# Mutating an antibody against a Listeria seeligeri protein

The target was an immunoglobulin-like domain-containing protein from Listeria seeligeri.

Target sequence: MTTGTVLLDNRVATKLTANIYNLASDQTVSRQAGTDIACVKIYVNGELKRQTNVVDGAYGIYAKDVTTKVSDEVVIVGYSSQGYECNCVIVPVSNEV

Starting antibody Fv, numbered sequentially along each chain: VH: EVQLVESGGGLVQPGGSLRLSCAASGFDFDDSYMHWVRQAPGKGLEWVAYIIPEYGLADYADSVKGRFTISADTSKNTAYLQMNSLRAEDTAVYYCSRRPLYPTWDPSDTYWGQGTLVTVSS VL: DIQMTQSPSSLSASVGDRVTITCRASQAIHKLLAWYQQKPGKAPKLLIYAADNLESGVPSRFSGSGSGTDFTLTISSLQPEDFATYYCQSQTPRLTFGQGTKVEIK

Predicted complex (target, then binder):
Amino acid sequence: MTTGTVLLDNRVATKLTANIYNLASDQTVSRQAGTDIACVKIYVNGELKRQTNVVDGAYGIYAKDVTTKVSDEVVIVGYSSQGYECNCVIVPVSNEV
Amino acid sequence: EVQLVESGGGLVQPGGSLRLSCAASGFDFDDSYMHWVRQAPGKGLEWVAYIIPEYGLADYADSVKGRFTISADTSKNTAYLQMNSLRAEDTAVYYCSRRPLYPTWDPSDTYWGQGTLVTVSS
Amino acid sequence: DIQMTQSPSSLSASVGDRVTITCRASQAIHKLLAWYQQKPGKAPKLLIYAADNLESGVPSRFSGSGSGTDFTLTISSLQPEDFATYYCQSQTPRLTFGQGTKVEIK
């Protein structure tokens, strides 16, 4: 059996996704991060609020205290283990009951 | 091959309505921000609205909120802009534009249609 | 909402000149910024995405730089086909365009 598959598509290695954040029902922004991403940070309206490590291709970052309005501009930014920005994704904010 | 084809533009009187369509192919329609962007004659680009078809989540520029409604039909890979209570200042070329919900770095997967002209005049 | 302020609003330049256009966002947008070229009667053409990535088929004389709030588009040696209007655009959900920079022949 052959092992050692090399990831050839850079879009997979730096992939970064996030759930839509519903102010009425969500507490966390979470989803997938590619293998090159070691940690993610959450920025709200241009300000760094929190960070967390990626574990097994996934992350979860508590957001209830840092985004409170549909108009908030929320961004998840992924960084390599060397601190290089790999990718970022916009988190749409909704408020649906 | 990727295509975005806008249609539904035309001449309409103030207070009237038009419905624009953006027929899309060649990419994952659900996994998109679908935008309408307009450009009045001799003016710059102005964002109008977006929809994320997967979630049905939409938002609007303040200048059109309450008068325009964006929608999407995922079975037809088509976005729509329903424009009501049209005013002279709504006269513009209306472009449909797509970018992926989750960004890609190579290629960008950003696409624009060729635009459809809406003229609002008496 | 994010405001994008472009400078200058217009400029005159000769073929071969180095041209620099700047764009400032009212809040940090990281690298979520695109540059577009537009000629009369045409749809906008993407030049640069994610602040500094050159779109396929765009000549290497175009380059972008910046992160956060301050961004620059540079044309290293202006060519006749580069006389056009240039827009920066934030890639936030509520897209925001700069007012445009018209590059004219001197």
């Amino acid at each position: 059996m052959t092992t050692g598959t090399v990831l050839l598509d850079n879009r997979v290695a730096t992939k970064l996704t996030a759930n839509i954040y519903n102010l009425a029902s969500d507490q966390t922004v979470s989803r997938q991060a590619g293998t090159d991403i070691a940690c993610v940070k959450i920025y709200v309206n241009g300000e760094l609020k929190r960070q967390t490590n990626v574990v097994d291709g996934a992350y979860g970052i508590y957001a209830k205290d840092v985004t409170t309005k549909v108009s908030d501009e929320v961004v998840i930014v992924g960084y390599s283990s060397q601190g290089y920005e790999c990718n970022c994704v916009i988190v749409p904010v909704s408020n649906e009951v | 091959e990727v295509q975005l084809v806008e249609s539904g533009g035309g001449l309409v009187q103030p207070g009237g309505s038009l419905r624009l369509s953006c027929a899309a192919s060649g990419f994952d329609f659900d996994d998109s921000y679908m935008h309408w962007v307009r450009q009045a004659p001799g003016k710059g680009l102005e964002w109008v609205a977006y929809i994320i078809p997967e979630y049905g989540l939409a938002d609007y520029a303040d200048s059109v909120k309450g008068r325009f409604t964006i929608s999407a039909d995922t079975s037809k890979n088509t976005a729509y802009l329903q424009m009501n209570s049209l005013r002279a200042e709504d006269t513009a070329v209306y472009y449909c534009s797509r970018r992926p919900l989750y960004p890609t770095w190579d290629p960008s997967d950003t696409y624009w249609g060729q635009g459809t002209l809406v003229t609002v005049s008496s | 909402d994010i405001q994008m302020t472009q400078s200058p609003s217009s400029l005159s330049a000769s073929v071969g000149d180095r041209v620099t256009i700047t764009c400032r966002a009212s809040q940090a947008i990281h690298k979520l910024l695109a540059w577009y070229q537009q000629k009369p009667g045409k749809a906008p053409k993407l030049l640069i995405y994610a602040a500094d990535n050159l779109e396929s088929g765009v000549p290497s004389r175009f380059s972008g730089s910046g992160s956060g709030t301050d961004f620059t588009l540079t044309i290293s040696s202006l060519q006749p086909e580069d006389f056009a209007t240039y827009y920066c655009q934030s890639q936030t959900p509520r897209l925001t365009f700069g007012q445009g920079t018209k590059v004219e022949i001197k």

All structures and binding effects described here were predicted by computer, not measured in a laboratory.

1. Heavy Y33R with light L32I was predicted to be very harmful. Heavy Tyr33 had grazed target Ile90 and Pro92, while light Leu32 had rested against target Val75, Cys88 and Ile90. The mutant could not be placed reliably. A charge beside nonpolar residues or a differently branched side chain could have been responsible.

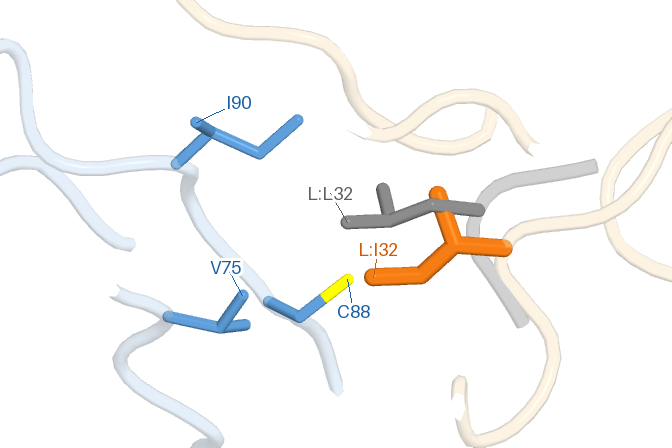
Light L32I beside target Val75, Cys88 and Ile90, with the old side chain gray, the new one orange and the target's residues blue. In every panel, a dashed line is a polar contact in that particular model; only those that persist from model to model count as bonds in the text.

2. Heavy Y55L and P103Q were predicted to diminish binding. Leu55 kept the tyrosine's contact with target Ile20 but could not reproduce its hydrogen bond to target Arg31. Gln103 only brushed target Val89, where the proline had sat snugly. The antibody shifted, and despite new contacts elsewhere, heavy Leu57 left target Ile20 and Pro92.

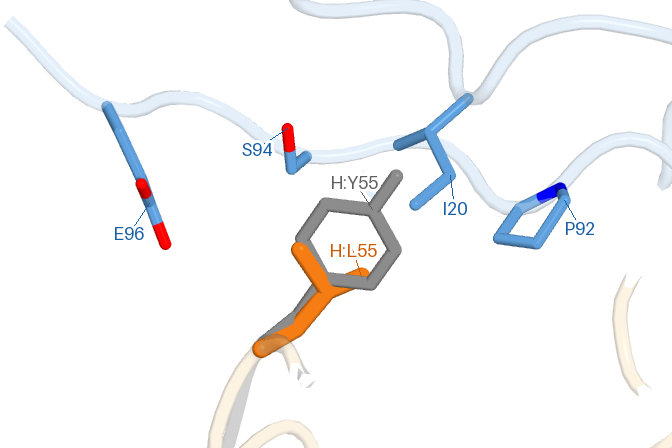
Heavy Y55L near target Ile20 and Pro92, with the old binder laid onto the new pose.

3. With heavy Y55D, Y102T and P103Y, predicted binding was far weaker. Both original tyrosines had hydrogen-bonded to target Arg31, and the three replaced residues had together covered target Thr17, Ile20 and Val89. No dependable pose emerged, perhaps because the shorter replacements left that surface bare or losing the proline changed the loop.

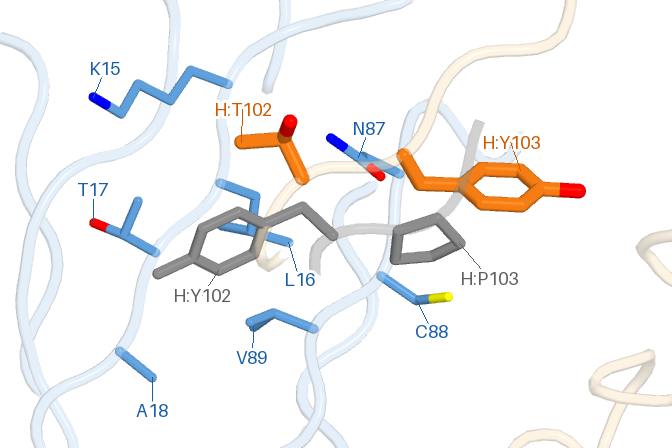
Heavy Y102T and P103Y near target Thr17, Asn87 and Val89.

4. The heavy Y55T and T104E mutant was predicted to bind worse. Glu104 traded the threonine's contact with target Arg11 for a salt bridge to target Arg31 and a backbone hydrogen bond to target Lys15. However, Thr55 hardly reached target Ile20, the pose moved, and both heavy Tyr55's and Tyr102's hydrogen bonds to target Arg31 were gone. The new charge pair apparently did not compensate.

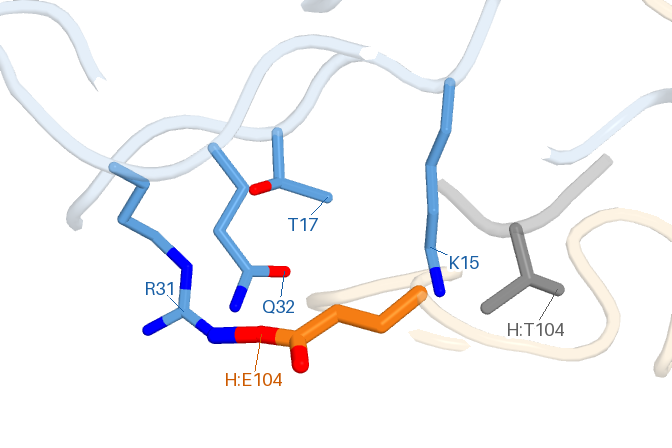
Heavy T104E near target Lys15 and Arg31, with the old binder laid onto the new pose.

5. Heavy Y33D plus L101F was predicted to be strongly deleterious. Tyr33 had made only glancing contact with target Ile90 and Pro92, as had Leu101 with target Val89, yet the mutant had no trustworthy pose. Such faint contacts did not explain the loss, though either residue may have supported the binding loops.

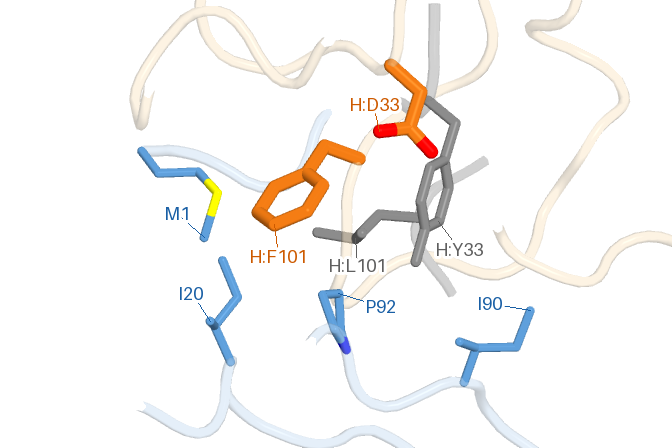
Heavy L101F and Y33D near target Ile20, Ile90 and Pro92.

6. Combining heavy Y33R, Y102Q and W105H was predicted to diminish binding sharply. Polar side chains replaced large aromatics, including Tyr102 against target Thr17, Arg31 and Val89, and Trp105, which had hydrogen-bonded to target Asn87. The binding mode became uncertain, and the mutations' separate effects could not be untangled.

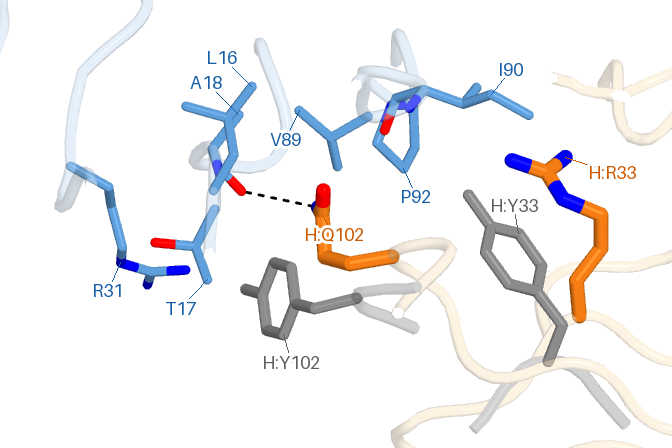
Heavy Y102Q and Y33R near target Thr17, Arg31, Val89 and Ile90.

7. Heavy Y33T and light H30F were predicted to bind much worse. Light His30 had nestled against target Tyr43, Val75 and Val77. Phenylalanine might seem suited to those neighbors, but no convincing pose was found. Because heavy Tyr33 was lost too, the result did not isolate the ring swap.

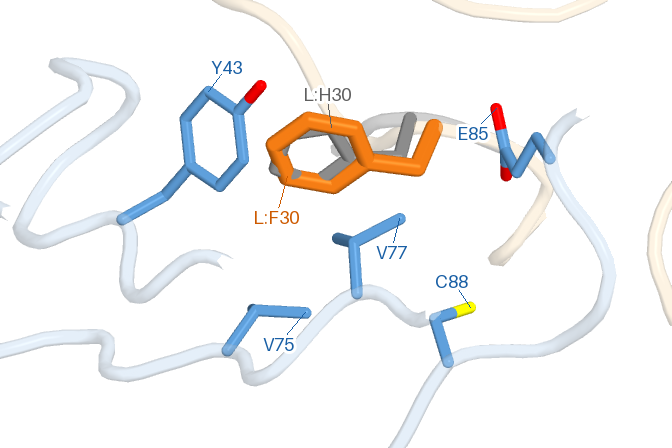
Light H30F beside target Tyr43, Val75 and Val77.

8. Predicted binding was much weaker with heavy Y55R and light H30G. Glycine removed the ring lying against target Tyr43, Val75 and Val77, and arginine put a positive charge where tyrosine had hydrogen-bonded to target Arg31. Lost packing and repulsion were plausible causes, but there was no reliable pose to check.

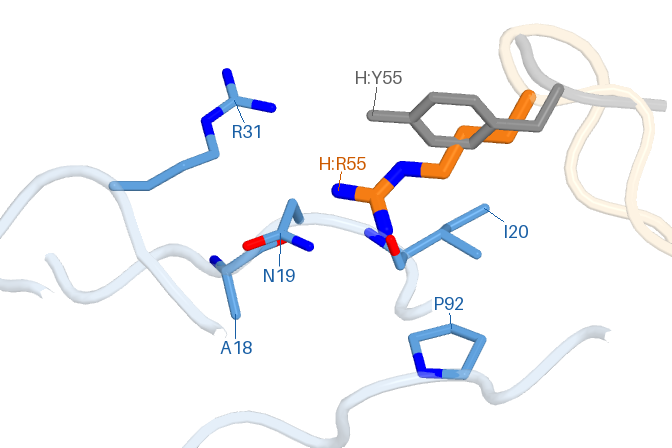
Heavy Y55R near target Ile20 and Arg31, with the mutant laid onto the earlier design's pose.

9. Heavy D106E with light P93S was predicted to be beneficial. Light Ser93 gave up the proline's contact with target Ile90 and made a backbone hydrogen bond to target Glu73, plausibly because serine has the backbone NH that proline lacks. Heavy Glu106 formed a backbone hydrogen bond with target Arg11, which the aspartate had only skimmed. Heavy Tyr102 also settled against target Ala18 and Arg31. This mutant became the parent.

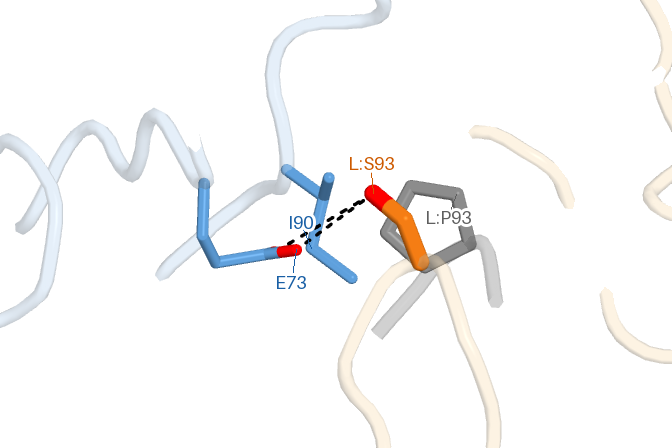
Light P93S beside target Glu73 and Ile90.

10. Heavy Y102F and E106D were predicted to be neutral. Without the hydroxyl, Phe102 lost the hydrogen bonds to target Ala18 and Arg31 but stayed against target Thr17, Ala18 and Val89. Asp106 retained the backbone hydrogen bond to target Arg11. This suggested that the ring mattered more than its hydroxyl. The parent was kept.

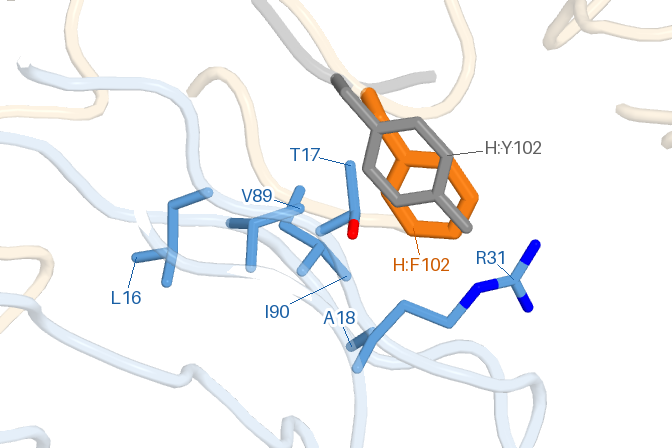
Heavy Y102F among target Thr17, Ala18, Arg31 and Val89.

11. Heavy L101V together with W105Y was predicted to be harmful. Val101 lost the leucine's faint contacts with target Val89 and Pro92, and Tyr105 scarcely met target Asn87, which the tryptophan had leaned on. Heavy Tyr102 also slipped off target Ala18. The smaller side chains probably filled the interface less well.

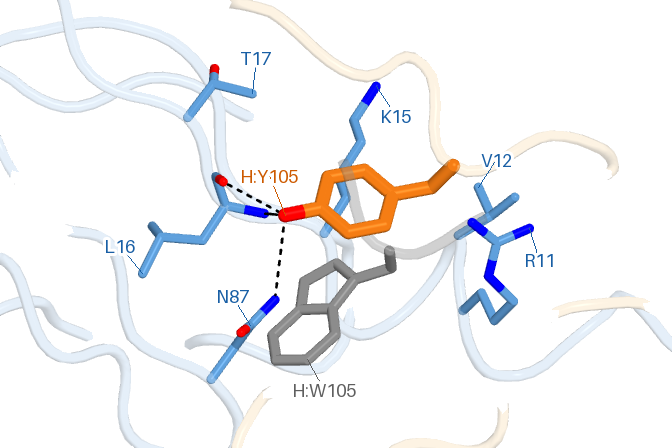
Heavy W105Y near target Lys15 and Asn87, with the old binder laid onto the new pose.

12. Heavy E106D, heavy P107K and light L95G were predicted to boost binding. Asp106 lay against target Ala13 in place of the glutamate's bond to target Arg11. Heavy Trp105 gained target Glu85, while heavy Tyr102 and Thr104 lost some contacts. Neither Lys107 nor Gly95 touched the target consistently, so the gain may have come from loop shape. All three mutations were carried forward.

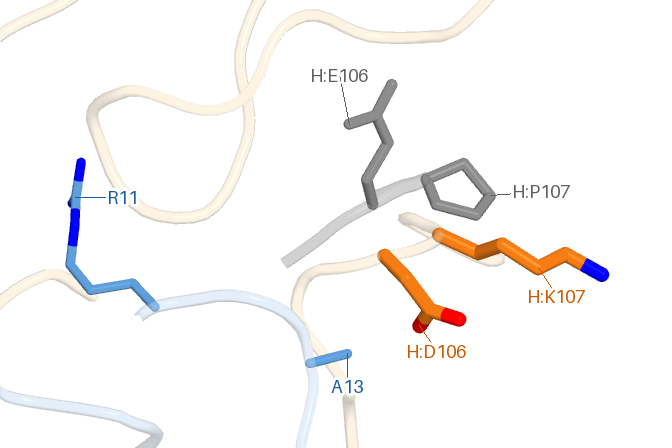
Heavy E106D and P107K near target Arg11 and Ala13.

13. Light S93G and R94F were predicted to be highly deleterious. Ser93 had hydrogen-bonded to target Glu73 through backbone and side chain, and glycine kept neither bond. Phe94 met Glu73 more closely than the arginine had, but offered no partner for its charge. Light Thr92 lost Glu73 too, and heavy Lys107 came near the like-charged target Arg11.

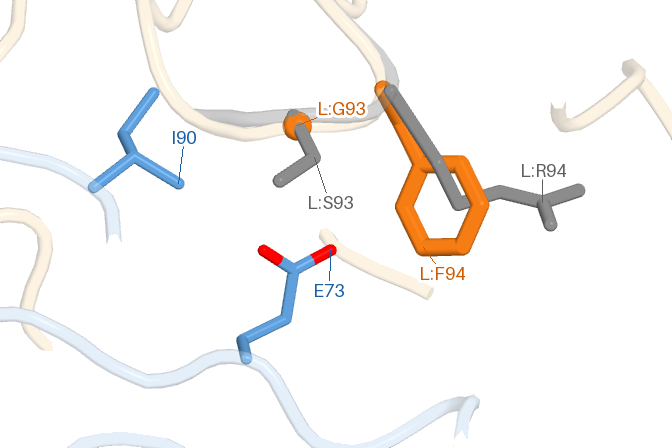
Light S93G and R94F near target Glu73 and Ile90.

14. The heavy Y102F and light L33F mutant was predicted to bind better. Heavy Phe102 again shed the tyrosine's hydrogen bonds, but now fitted against target Ala18 and Arg31 as well as Thr17 and Val89. Light residue 33 had no lasting target contact before or after, so any contribution was presumably indirect. Both mutations joined the parent.

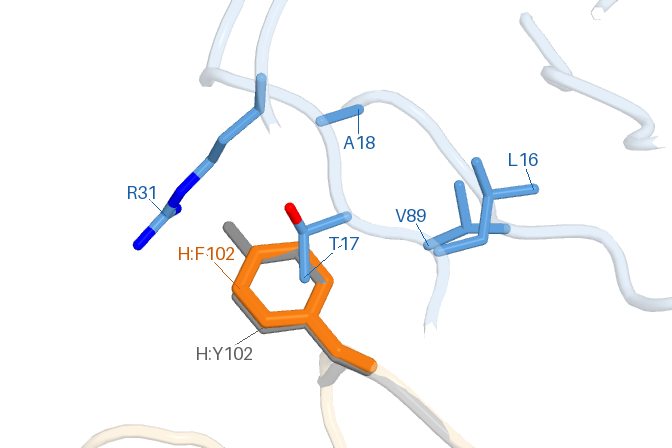
Heavy Y102F against target Thr17, Ala18, Arg31 and Val89.

15. With heavy I52M and D106L, predicted binding was weaker. Met52 kept the isoleucine's contact with target Pro92 and added target Ile20, but Leu106 lost the aspartate's contacts with target Val12 and Ala13. Heavy Tyr33 also left target Ile90, and heavy Phe102 left target Arg31. Greater hydrophobicity seemingly did not make a better fit.

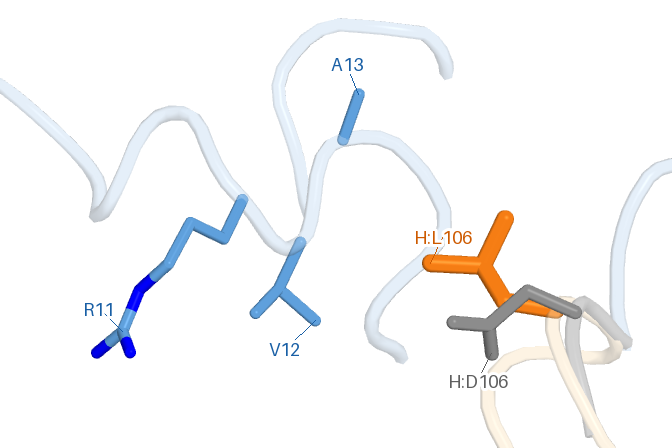
Heavy D106L near target Arg11, Val12 and Ala13.

16. Light A28S plus L32P was predicted to be severely harmful. Ser28 stayed against target Gly46, as the alanine had. Pro32 kept the leucine's contact with target Val75 but exchanged Cys88 for Ile90, and light His30 lost target Val75. Proline's constrained backbone may have distorted the loop, although it was not tested alone.

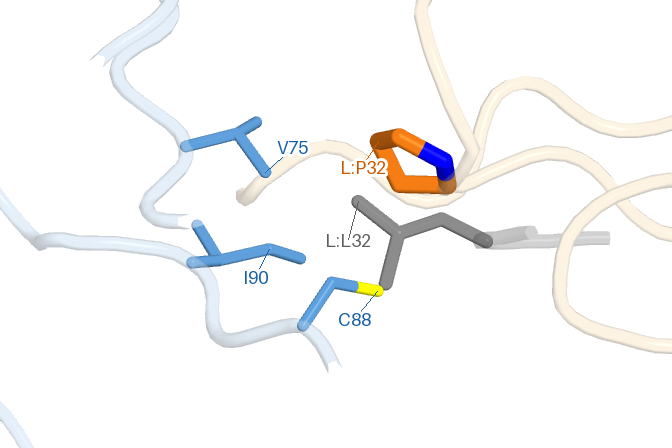
Light L32P beside target Val75, Cys88 and Ile90.

The best design overall was mutant 14, predicted to bind far better than the start and with a confidently modelled interface. It carried heavy Y102F and P107K and light L33F, P93S and L95G, while heavy residue 106 had returned to aspartate.

Final sequence: VH: EVQLVESGGGLVQPGGSLRLSCAASGFDFDDSYMHWVRQAPGKGLEWVAYIIPEYGLADYADSVKGRFTISADTSKNTAYLQMNSLRAEDTAVYYCSRRPLFPTWDKSDTYWGQGTLVTVSS VL: DIQMTQSPSSLSASVGDRVTITCRASQAIHKLFAWYQQKPGKAPKLLIYAADNLESGVPSRFSGSGSGTDFTLTISSLQPEDFATYYCQSQTSRGTFGQGTKVEIK

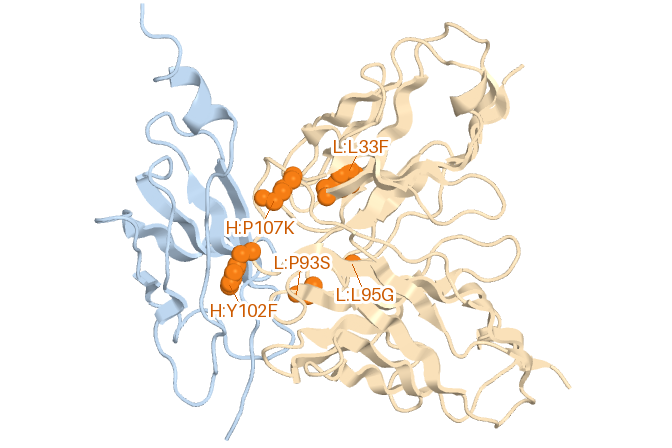
The final complex, with the target pale blue, the binder pale orange and side chains that differ from the start as orange spheres.

Mutations always came in groups, so the preferences at single positions were inferences. In the heavy chain, the predictions favored an aromatic ring at 102 against target Thr17, Ala18, Arg31 and Val89, with no need for a hydroxyl. They also favored keeping Pro103 and Trp105 by target Asn87, and an acidic residue at 106 near target residues 11 to 13. Heavy Tyr33, Ile52, Tyr55 and Leu57 covered the nonpolar surface formed by target Ile20, Ile90 and Pro92.

In the light chain, the predictions favored His30 and Leu32 over target Tyr43, Val75, Val77 and Cys88, and a small hydrogen-bond donor at 93 for target Glu73. They argued against putting charged or small residues in place of heavy Tyr33 and Tyr55, shrinking heavy Trp105, replacing light His30 or Leu32, and removing the polar partners of target Glu73.